# Changing a minibinder against a DUF11 domain-containing protein

The target is a DUF11 domain-containing protein from Streptomycetaceae.

Target sequence: MSRLLLSRALRAACAAVLLSAGPAAADACAAGADLAVSAADPAPVRDGGSTLLHPVVTNTGGTATAVPFTLYVHLPPGVVGTGQSPTATCTTLPHGHTVACTVPAGLAPGASATAEVRISVASGMDPEVLDGTVEAELPDDPTPDNNSSTFRITVI

Starting binder sequence: MSERQRAYNRLQQELYREAYEIARRYDPGPETARFRRALARGRVSSRLFSRLERRIIEHPRASREYSRAYERVERRREAAAREAAA

Predicted structure:
Amino acid sequence: MSRLLLSRALRAACAAVLLSAGPAAADACAAGADLAVSAADPAPVRDGGSTLLHPVVTNTGGTATAVPFTLYVHLPPGVVGTGQSPTATCTTLPHGHTVACTVPAGLAPGASATAEVRISVASGMDPEVLDGTVEAELPDDPTPDNNSSTFRITVI
Amino acid sequence: MSERQRAYNRLQQELYREAYEIARRYDPGPETARFRRALARGRVSSRLFSRLERRIIEHPRASREYSRAYERVERRREAAAREAAA
């Protein structure tokens, strides 16, 4: 049996199972793309200074991403960011608290995308630990589950 | 905590309240309700703040109102920082 014929049969069987099956068959077809995000806490930073964050999103699912998705970095007031990436297009939203990096479709199973985000802290801030969040957001998914992770910004 | 830091914290809370009041008028819904509850507890995360801003920016009138409020707060923060440095 050729690999091409088996591959087509598997895709057709999954679609037919979803249309006619109960809960157990739905689990077999839930193995789509699945995004996990993380970022190590950046190095401590003085007020008025900057530090680097390296967010990572990994496709832990069984299929490549079908559409572009956005990796967000969320920053508190007093902190602004700019991002760059070898494979994503990064922009900073108005007022600087959100960096949005659009990752093209086709992130393969087990593959990762990363960005480098420069985080700048306002002058005049006392030493404090602030929270930031990295989040992957898929289009038309109003209920993100575990696609976010927190990191700490240590102002010294 | 220094008086400078207390002033800074008050201005941050003002910005959060301004953002909520704008979002309540232009984009009511689950995100805005979640932000209100966090604001009442004094526990606004960067995720909630940033997501609320994103909702506001999607509405041109709300975005303009928010930018004016944001700039007002930032000018006061800058003025407070200059006074502390002098």
């Amino acid at each position: 049996m050729s690999r091409l014929l088996l591959s087509r049969a598997l895709r057709a069987a999954c679609a037919a199972v979803l249309l006619s099956a109960g809960p157990a068959a739905a689990d077999a077809c839930a193995a789509g793309a699945d995004l996990a995000v993380s970022a190590a806490d950046p190095a401590p930073v003085r007020d008025g200074g900057s530090t680097l964050l390296h967010p990572v999103v990994t496709n832990t699912g069984g299929t490549a991403t079908a559409v572009p998705f956005t990796l967000y970095v969320h920053l508190p007031p007093g902190v602004v960011g700019t991002g760059q990436s070898p494979t994503a297009t990064c922009t900073t939203l108005p007022h600087g608290h959100t960096v949005a990096c659009t990752v093209p479709a086709g992130l393969a199973p087990g593959a990762s995308a990363t960005a480098e985000v420069r985080i700048s802290v306002a002058s005049g801030m006392d030493p404090e630990v602030l929270d930031g969040t990295v989040e992957a957001e898929l289009p038309d998914d109003p209920t993100p589950d575990n696609n976010s992770s927190t990191f700490r910004i240590t102002v010294i | 905590m220094s008086e400078r830091q207390r002033a800074y914290n008050r201005l941050q809370q003002e910005l959060y309240r301004e953002a909520y009041e704008i979002a309540r008028r232009y984009d009511p819904g689950p995100e805005t309700a979640r932000f209100r509850r966090a604001l009442a507890r004094g526990r606004v995360s960067s995720r909630l703040f940033s997501r609320l801003e994103r909702r506001i920016i999607e509405h041109p009138r709300a975005s303009r109102e928010y930018s004016r409020a944001y700039e007002r707060v930032e000018r006061r923060r800058e003025a407070a920082a200059r006074e502390a440095a002098a």

All structures, and the effect of every sequence change, are inferred from computer predictions rather than measured.

## S46P and R54L

Together, S46P and R54L appear to impair predicted binding severely. In the template, initially the starting design, binder Ser46 hydrogen-bonds to the backbone of target His74 and Asp131. Binder Arg54 packs against target Tyr72 and Leu93 and forms a salt bridge with Glu137. Proline and leucine cannot supply these polar interactions, and the mutant has no reliable modelled placement. Either change could be responsible.

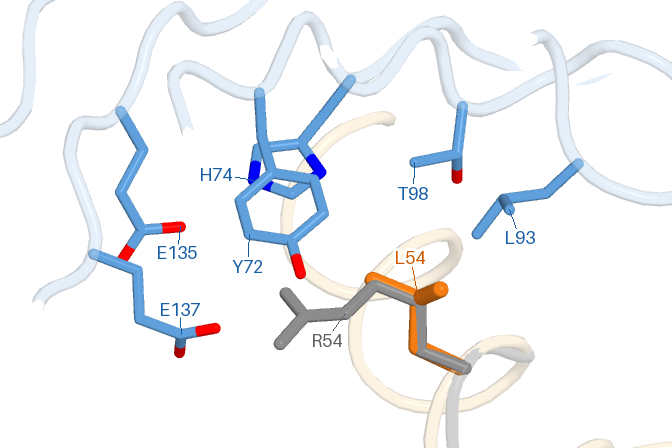
R54L, laid onto the template's pose near target Tyr72, Leu93 and Glu137, with the old side chain gray, the new one orange and target residues blue. These views use one predicted model apiece and draw its polar contacts as dashes; the description keeps to bonds found in a majority of the models.

## Q5F and I57A

Should Q5F and I57A be made, recognition of the target is expected to deteriorate. Binder Gln5 hydrogen-bonds to the backbone of target Asp126, whereas phenylalanine lacks a polar group and rests against Glu128 instead. Shortening binder Ile57 to alanine removes its packing on target Pro94. Both losses plausibly matter.

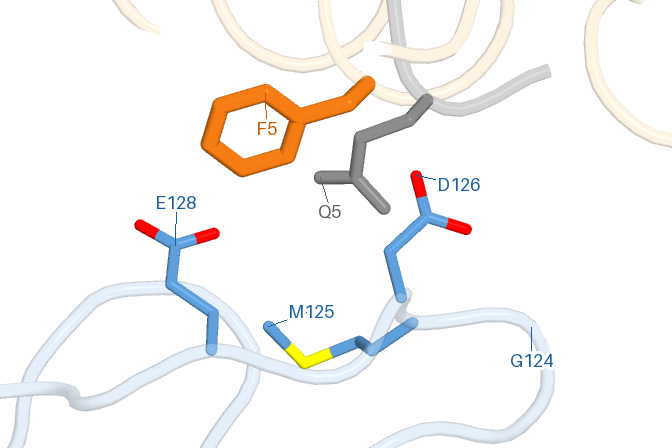
Q5F beside target Asp126 and Glu128.

## S46N and E53Y

Against the target, the S46N/E53Y mutant is predicted to perform far worse than the template. Binder Ser46 fits against target His74, Leu75 and Pro76, while binder Glu53 only grazes Pro94, His95 and His97. Both replacements add bulk, so crowding is possible, but the mutant's placement is too uncertain to show it.

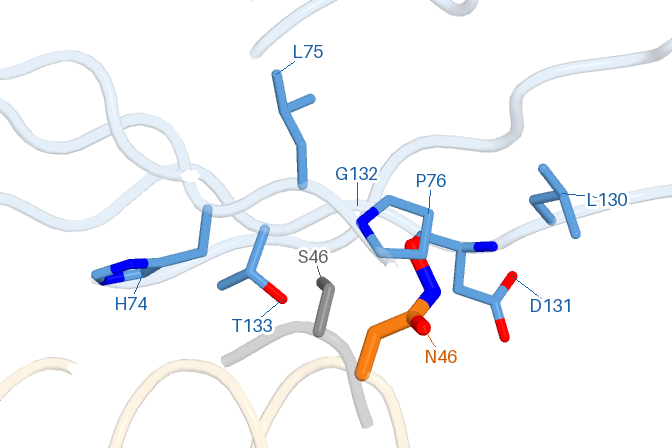
S46N among target His74, Leu75, Pro76 and Asp131.

## S46R

S46R alone appears to cause a large loss of predicted binding. No dependable complex emerges. Serine's short side chain lets helix 3 of the binder approach the target backbone at His74, and a long, charged arginine probably cannot fit the same space.

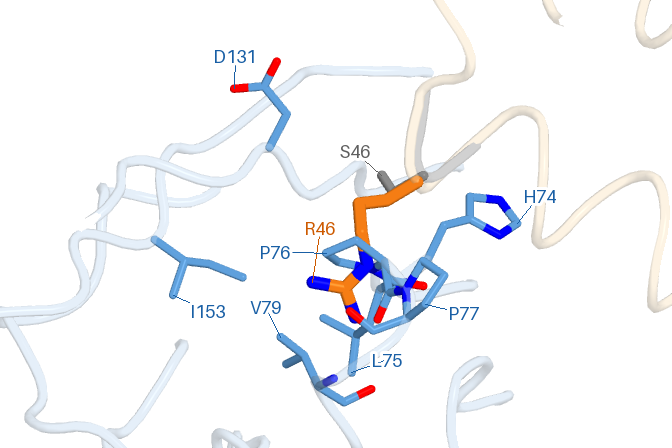
S46R, laid onto the template's pose near target His74, Leu75, Pro76 and Asp131.

## F49Y and R77E

With F49Y and R77E, modelled recognition deteriorates. Tyrosine at binder position 49 packs on target Pro77 and His97 just as phenylalanine does. Binder Arg77 brushes target Pro77 and Gly78, and glutamate makes no lasting contact. These small differences do not clearly explain the decline.

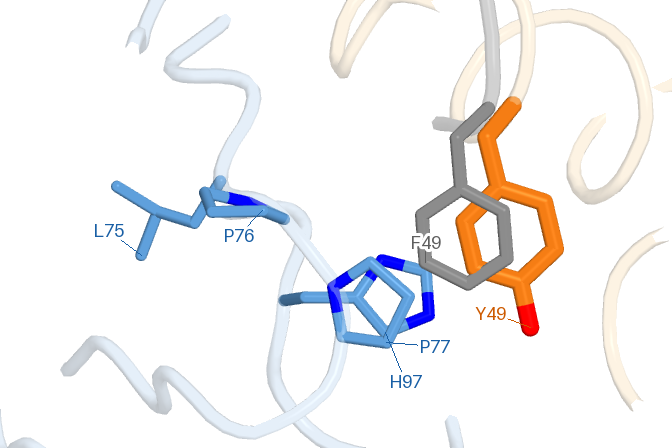
F49Y beside target Pro77 and His97.

## E53Y

The E53Y mutant performs far worse than the template in the prediction. Although binder Glu53 makes only glancing contact with target Pro94, His95 and His97, replacing it leaves no trustworthy placement. The ring may be too large, or the negative charge may matter. This change could by itself account for the S46N/E53Y result, leaving asparagine's effect unknown.

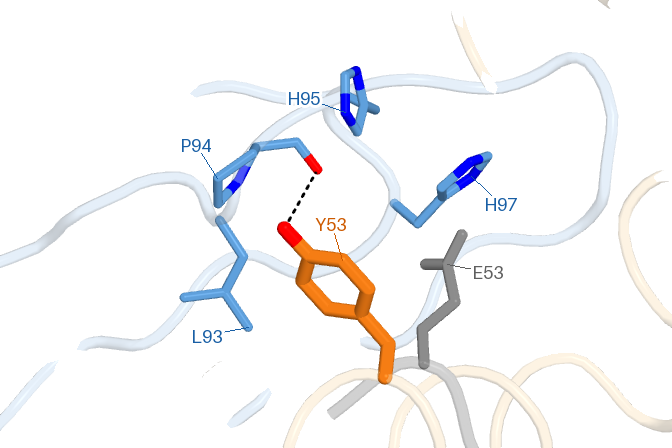
E53Y near target Pro94, His95 and His97.

## R54E and A81G

R54E with A81G appears to weaken computed binding greatly. The model cannot position this mutant with confidence. Glutamate at binder position 54 would face target Glu137 with a like charge, replacing a salt bridge with repulsion. Binder Ala81 scarcely reaches target Ser123, but glycine can destabilize a helix, so it may also contribute.

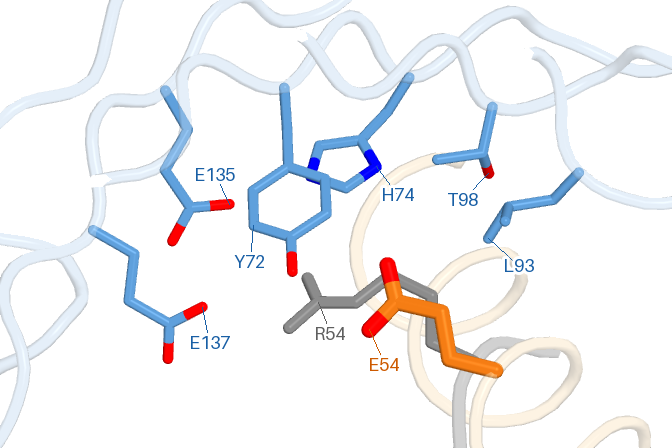
R54E near target Tyr72, Leu93 and Glu137.

## S63R and S67D

If S63R and S67D are made, recognition is predicted to improve. In helix 4 of the binder, Ser63 has no persistent target contact, whereas the longer arginine packs on target Pro94. Binder Asp67 keeps serine's hydrogen bond to target His95, and a carboxylate is a good acceptor for histidine. The pair may secure this target loop, although neither change can be credited separately. Despite a lost hydrogen bond from binder Arg4 to the backbone of target Gly124, this mutant becomes the template.

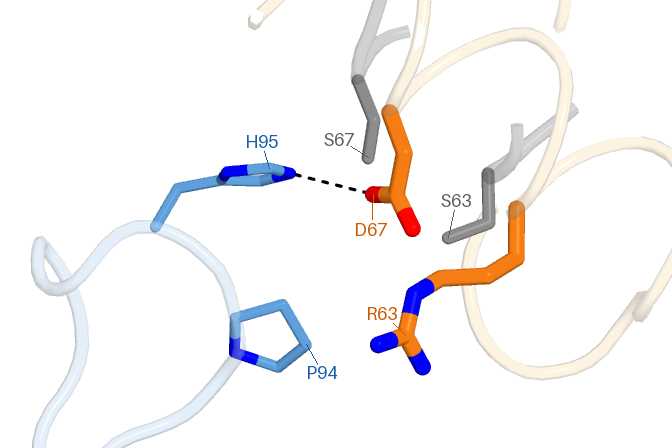
S67D and S63R beside target Pro94 and His95.

## S46T and R54K

The S46T/R54K mutant is expected to perform worse than the new template. Binder Thr46 packs on target His74, Leu75 and Pro76, but hydrogen-bonds to the backbone of Asp131 instead of His74. Binder Ser50 also loses its bond to target His74. Lysine at binder position 54 retains arginine's contacts, including a hydrogen bond to target Tyr72 and the Glu137 salt bridge. Threonine's extra methyl group may disturb the fit, though lysine cannot be cleared.

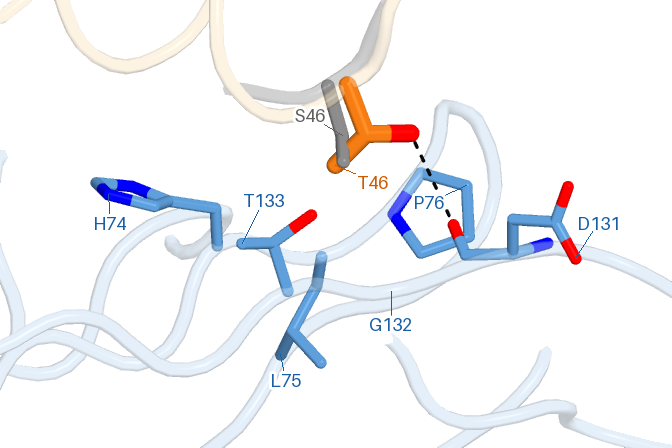
S46T among target His74, Leu75, Pro76 and Asp131.

## S46E

S46E appears to impair modelled binding sharply. Binder Glu46 lies against target Leu75, Pro76 and Pro77, without serine's hydrogen bond to the His74 backbone. Binder Gln5 also loses contact with target Asp126, and binder Arg47 with Thr133. Since arginine and glutamate are both unfavorable here, size is a likelier cause than the sign of the charge.

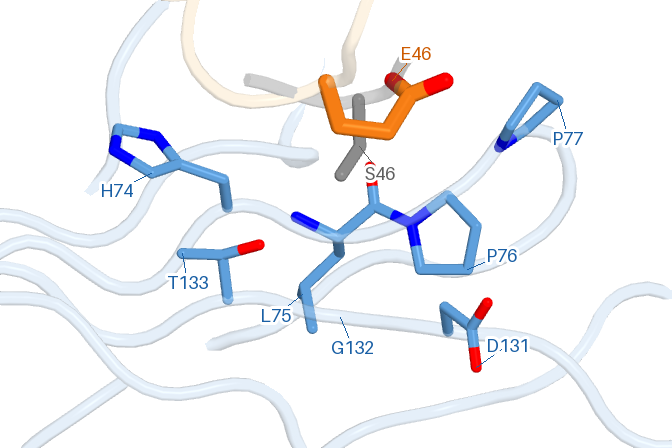
S46E near target His74, Leu75, Pro76 and Pro77.

## R4K and R54A

Should R4K and R54A be made, predicted recognition deteriorates greatly. Binder Lys4 packs on target Gly124 as arginine does. Alanine at binder position 54, however, gives up the contacts with target Tyr72, Leu93 and Glu137, and binder Arg51 loses its own salt bridge to Glu137. Binder Ser46 gains some packing on target Pro76. The losses point toward R54A, without isolating it.

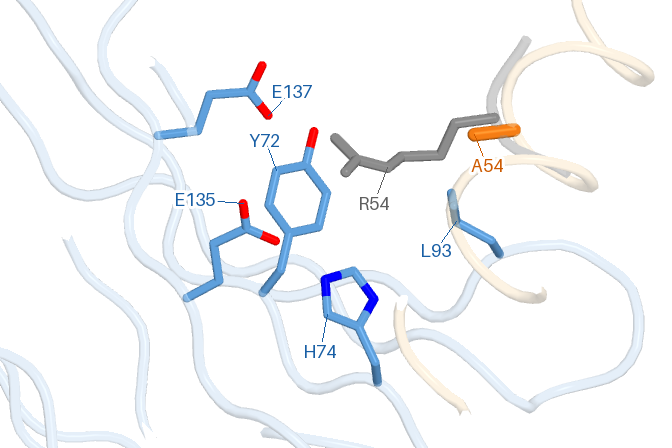
R54A near target Tyr72, Leu93 and Glu137.

## Y8F

The Y8F mutant outperforms the template in the model. In helix 1 of the binder, Tyr8 packs on target Pro77 and hydrogen-bonds to the Gly78 backbone. Phenylalanine gives up that bond but packs on Pro77, Gly78 and Met125, while binder Arg4 gains a hydrogen bond to the backbone of target Ser123. Removing the hydroxyl seems to let the ring settle into a largely nonpolar patch. Y8F is carried forward.

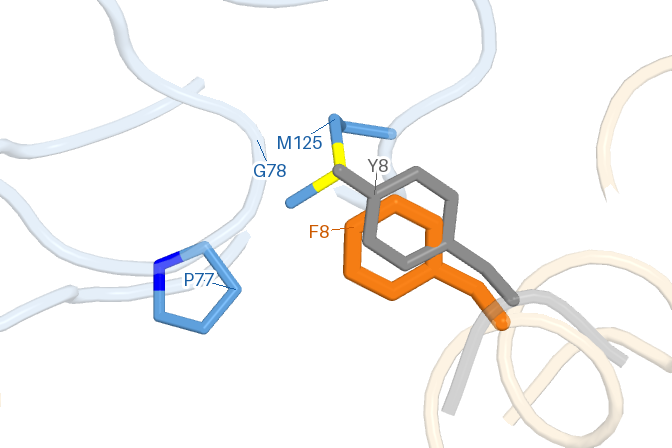
Y8F beside target Pro77, Gly78 and Met125.

## F8Y and R47E

F8Y and R47E together appear to reduce predicted binding. Restoring binder Tyr8 recovers its hydrogen bond but sacrifices packing on target Met125. Binder Glu47 still touches target His74 and Thr133, but places a negative charge beside Glu135, arginine's salt-bridge partner. Since F8Y undoes a gain, the cost of the charge reversal alone is unknown.

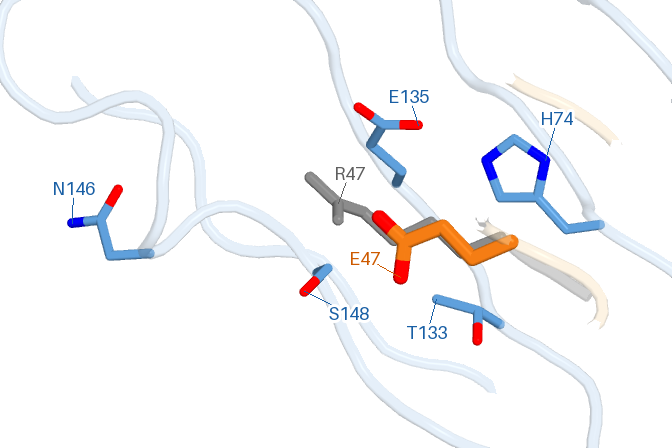
R47E near target His74, Thr133 and Glu135.

## F49W and I57F

With F49W and I57F in place, recognition is expected to improve. In the current template, binder Phe49 no longer touches the target consistently, whereas the larger tryptophan reaches target Pro77 and His97. Binder Phe57 keeps isoleucine's packing on target Pro94, and binder Ser50 gains packing on target Thr98. Aromatic faces stack well against proline rings, which may favor either change. Both enter the template.

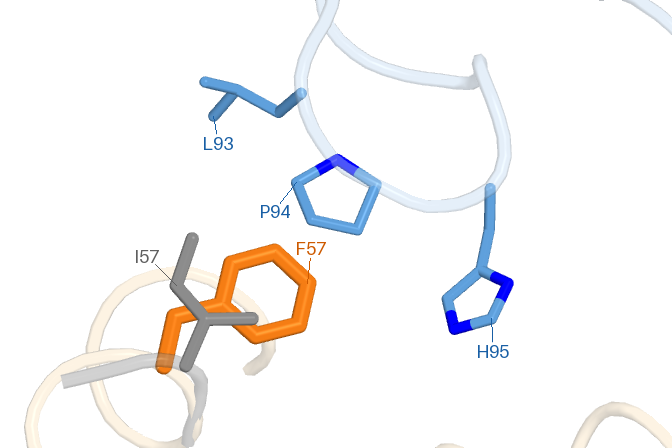
I57F beside target Leu93, Pro94 and His95.

## E71H

The E71H mutant is predicted to perform about as well as the template. Binder Glu71 has no stable target contact, and histidine only skims target His95, while binder Ser50 loses its packing on target Thr98. The position seems peripheral, and the change is not kept.

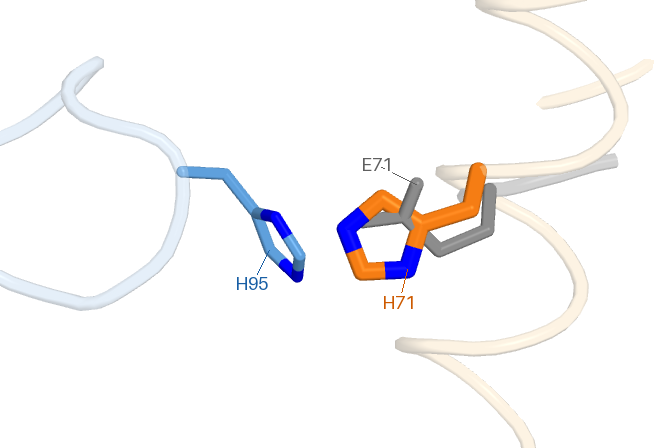
E71H near target His95.

## M1F

M1F appears to have little effect on computed binding. Binder Met1 lightly touches target Asp126, and phenylalanine packs on Glu128 instead. A ring resting on a charged residue at the binder's probably flexible terminus may add little. The template is unchanged.

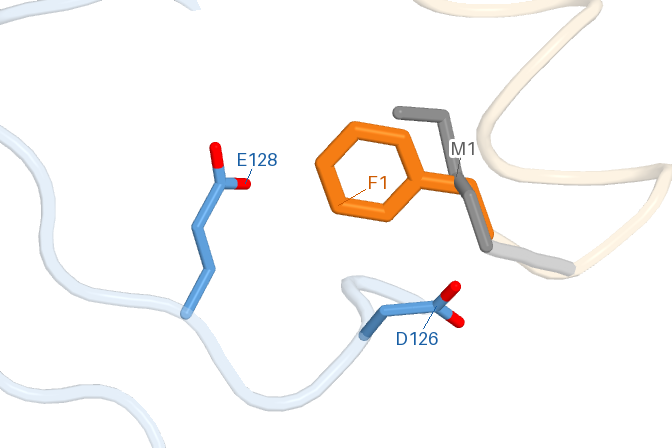
M1F near target Asp126 and Glu128.

## The final design

The best design carries Y8F, F49W, I57F, S63R and S67D. It is predicted to bind far better than the starting design, with a confidently modelled interface.

Final binder sequence: MSERQRAFNRLQQELYREAYEIARRYDPGPETARFRRALARGRVSSRLWSRLERRIFEHPRARREYDRAYERVERRREAAAREAAA

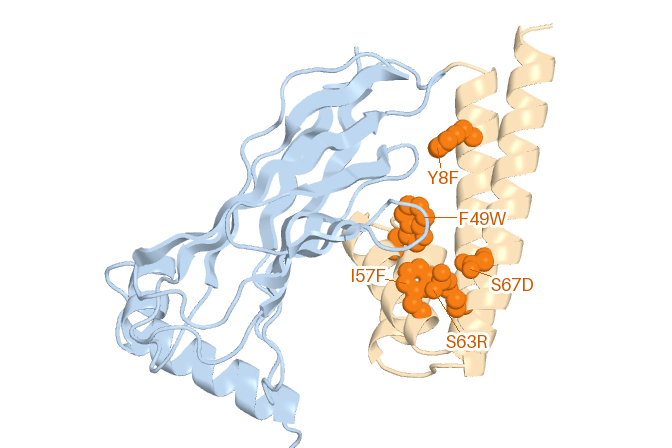
The final complex, with the target pale blue, the binder pale orange and side chains that differ from the start as orange spheres.

## What the predictions favor

Helix 3 of the binder carries the core of the interface. The predictions favor small hydroxyl-bearing side chains beside target His74, as supplied by binder Ser46 and Ser50. They also favor positive charge opposite target Glu135 and Glu137, supplied by binder Arg47, Arg51 and Arg54. Arg54 additionally contacts target Tyr72 and Leu93, and every mutant replacing it fares worse, though each carries a second change.

Around this core, the target's proline-containing loops suit broad packing surfaces. Binder Phe8 covers target Pro77, Gly78 and Met125, and its advantage over tyrosine is the only gain traced to a single change. Binder Trp49 meets target Pro77 and His97, while binder Phe57 and Arg63 meet Pro94. Polar partners complete the interface: binder Asp67 for target His95, and binder Ser2 and Gln5 for target Asp126.

The clearest things to avoid in the binder are long side chains at position 46 and tyrosine at 53. Paired changes also argue against acidic residues at 47 or 54, and against shortening 54 or 57 to alanine. Rings added at peripheral positions 1 and 71 bring no predicted benefit.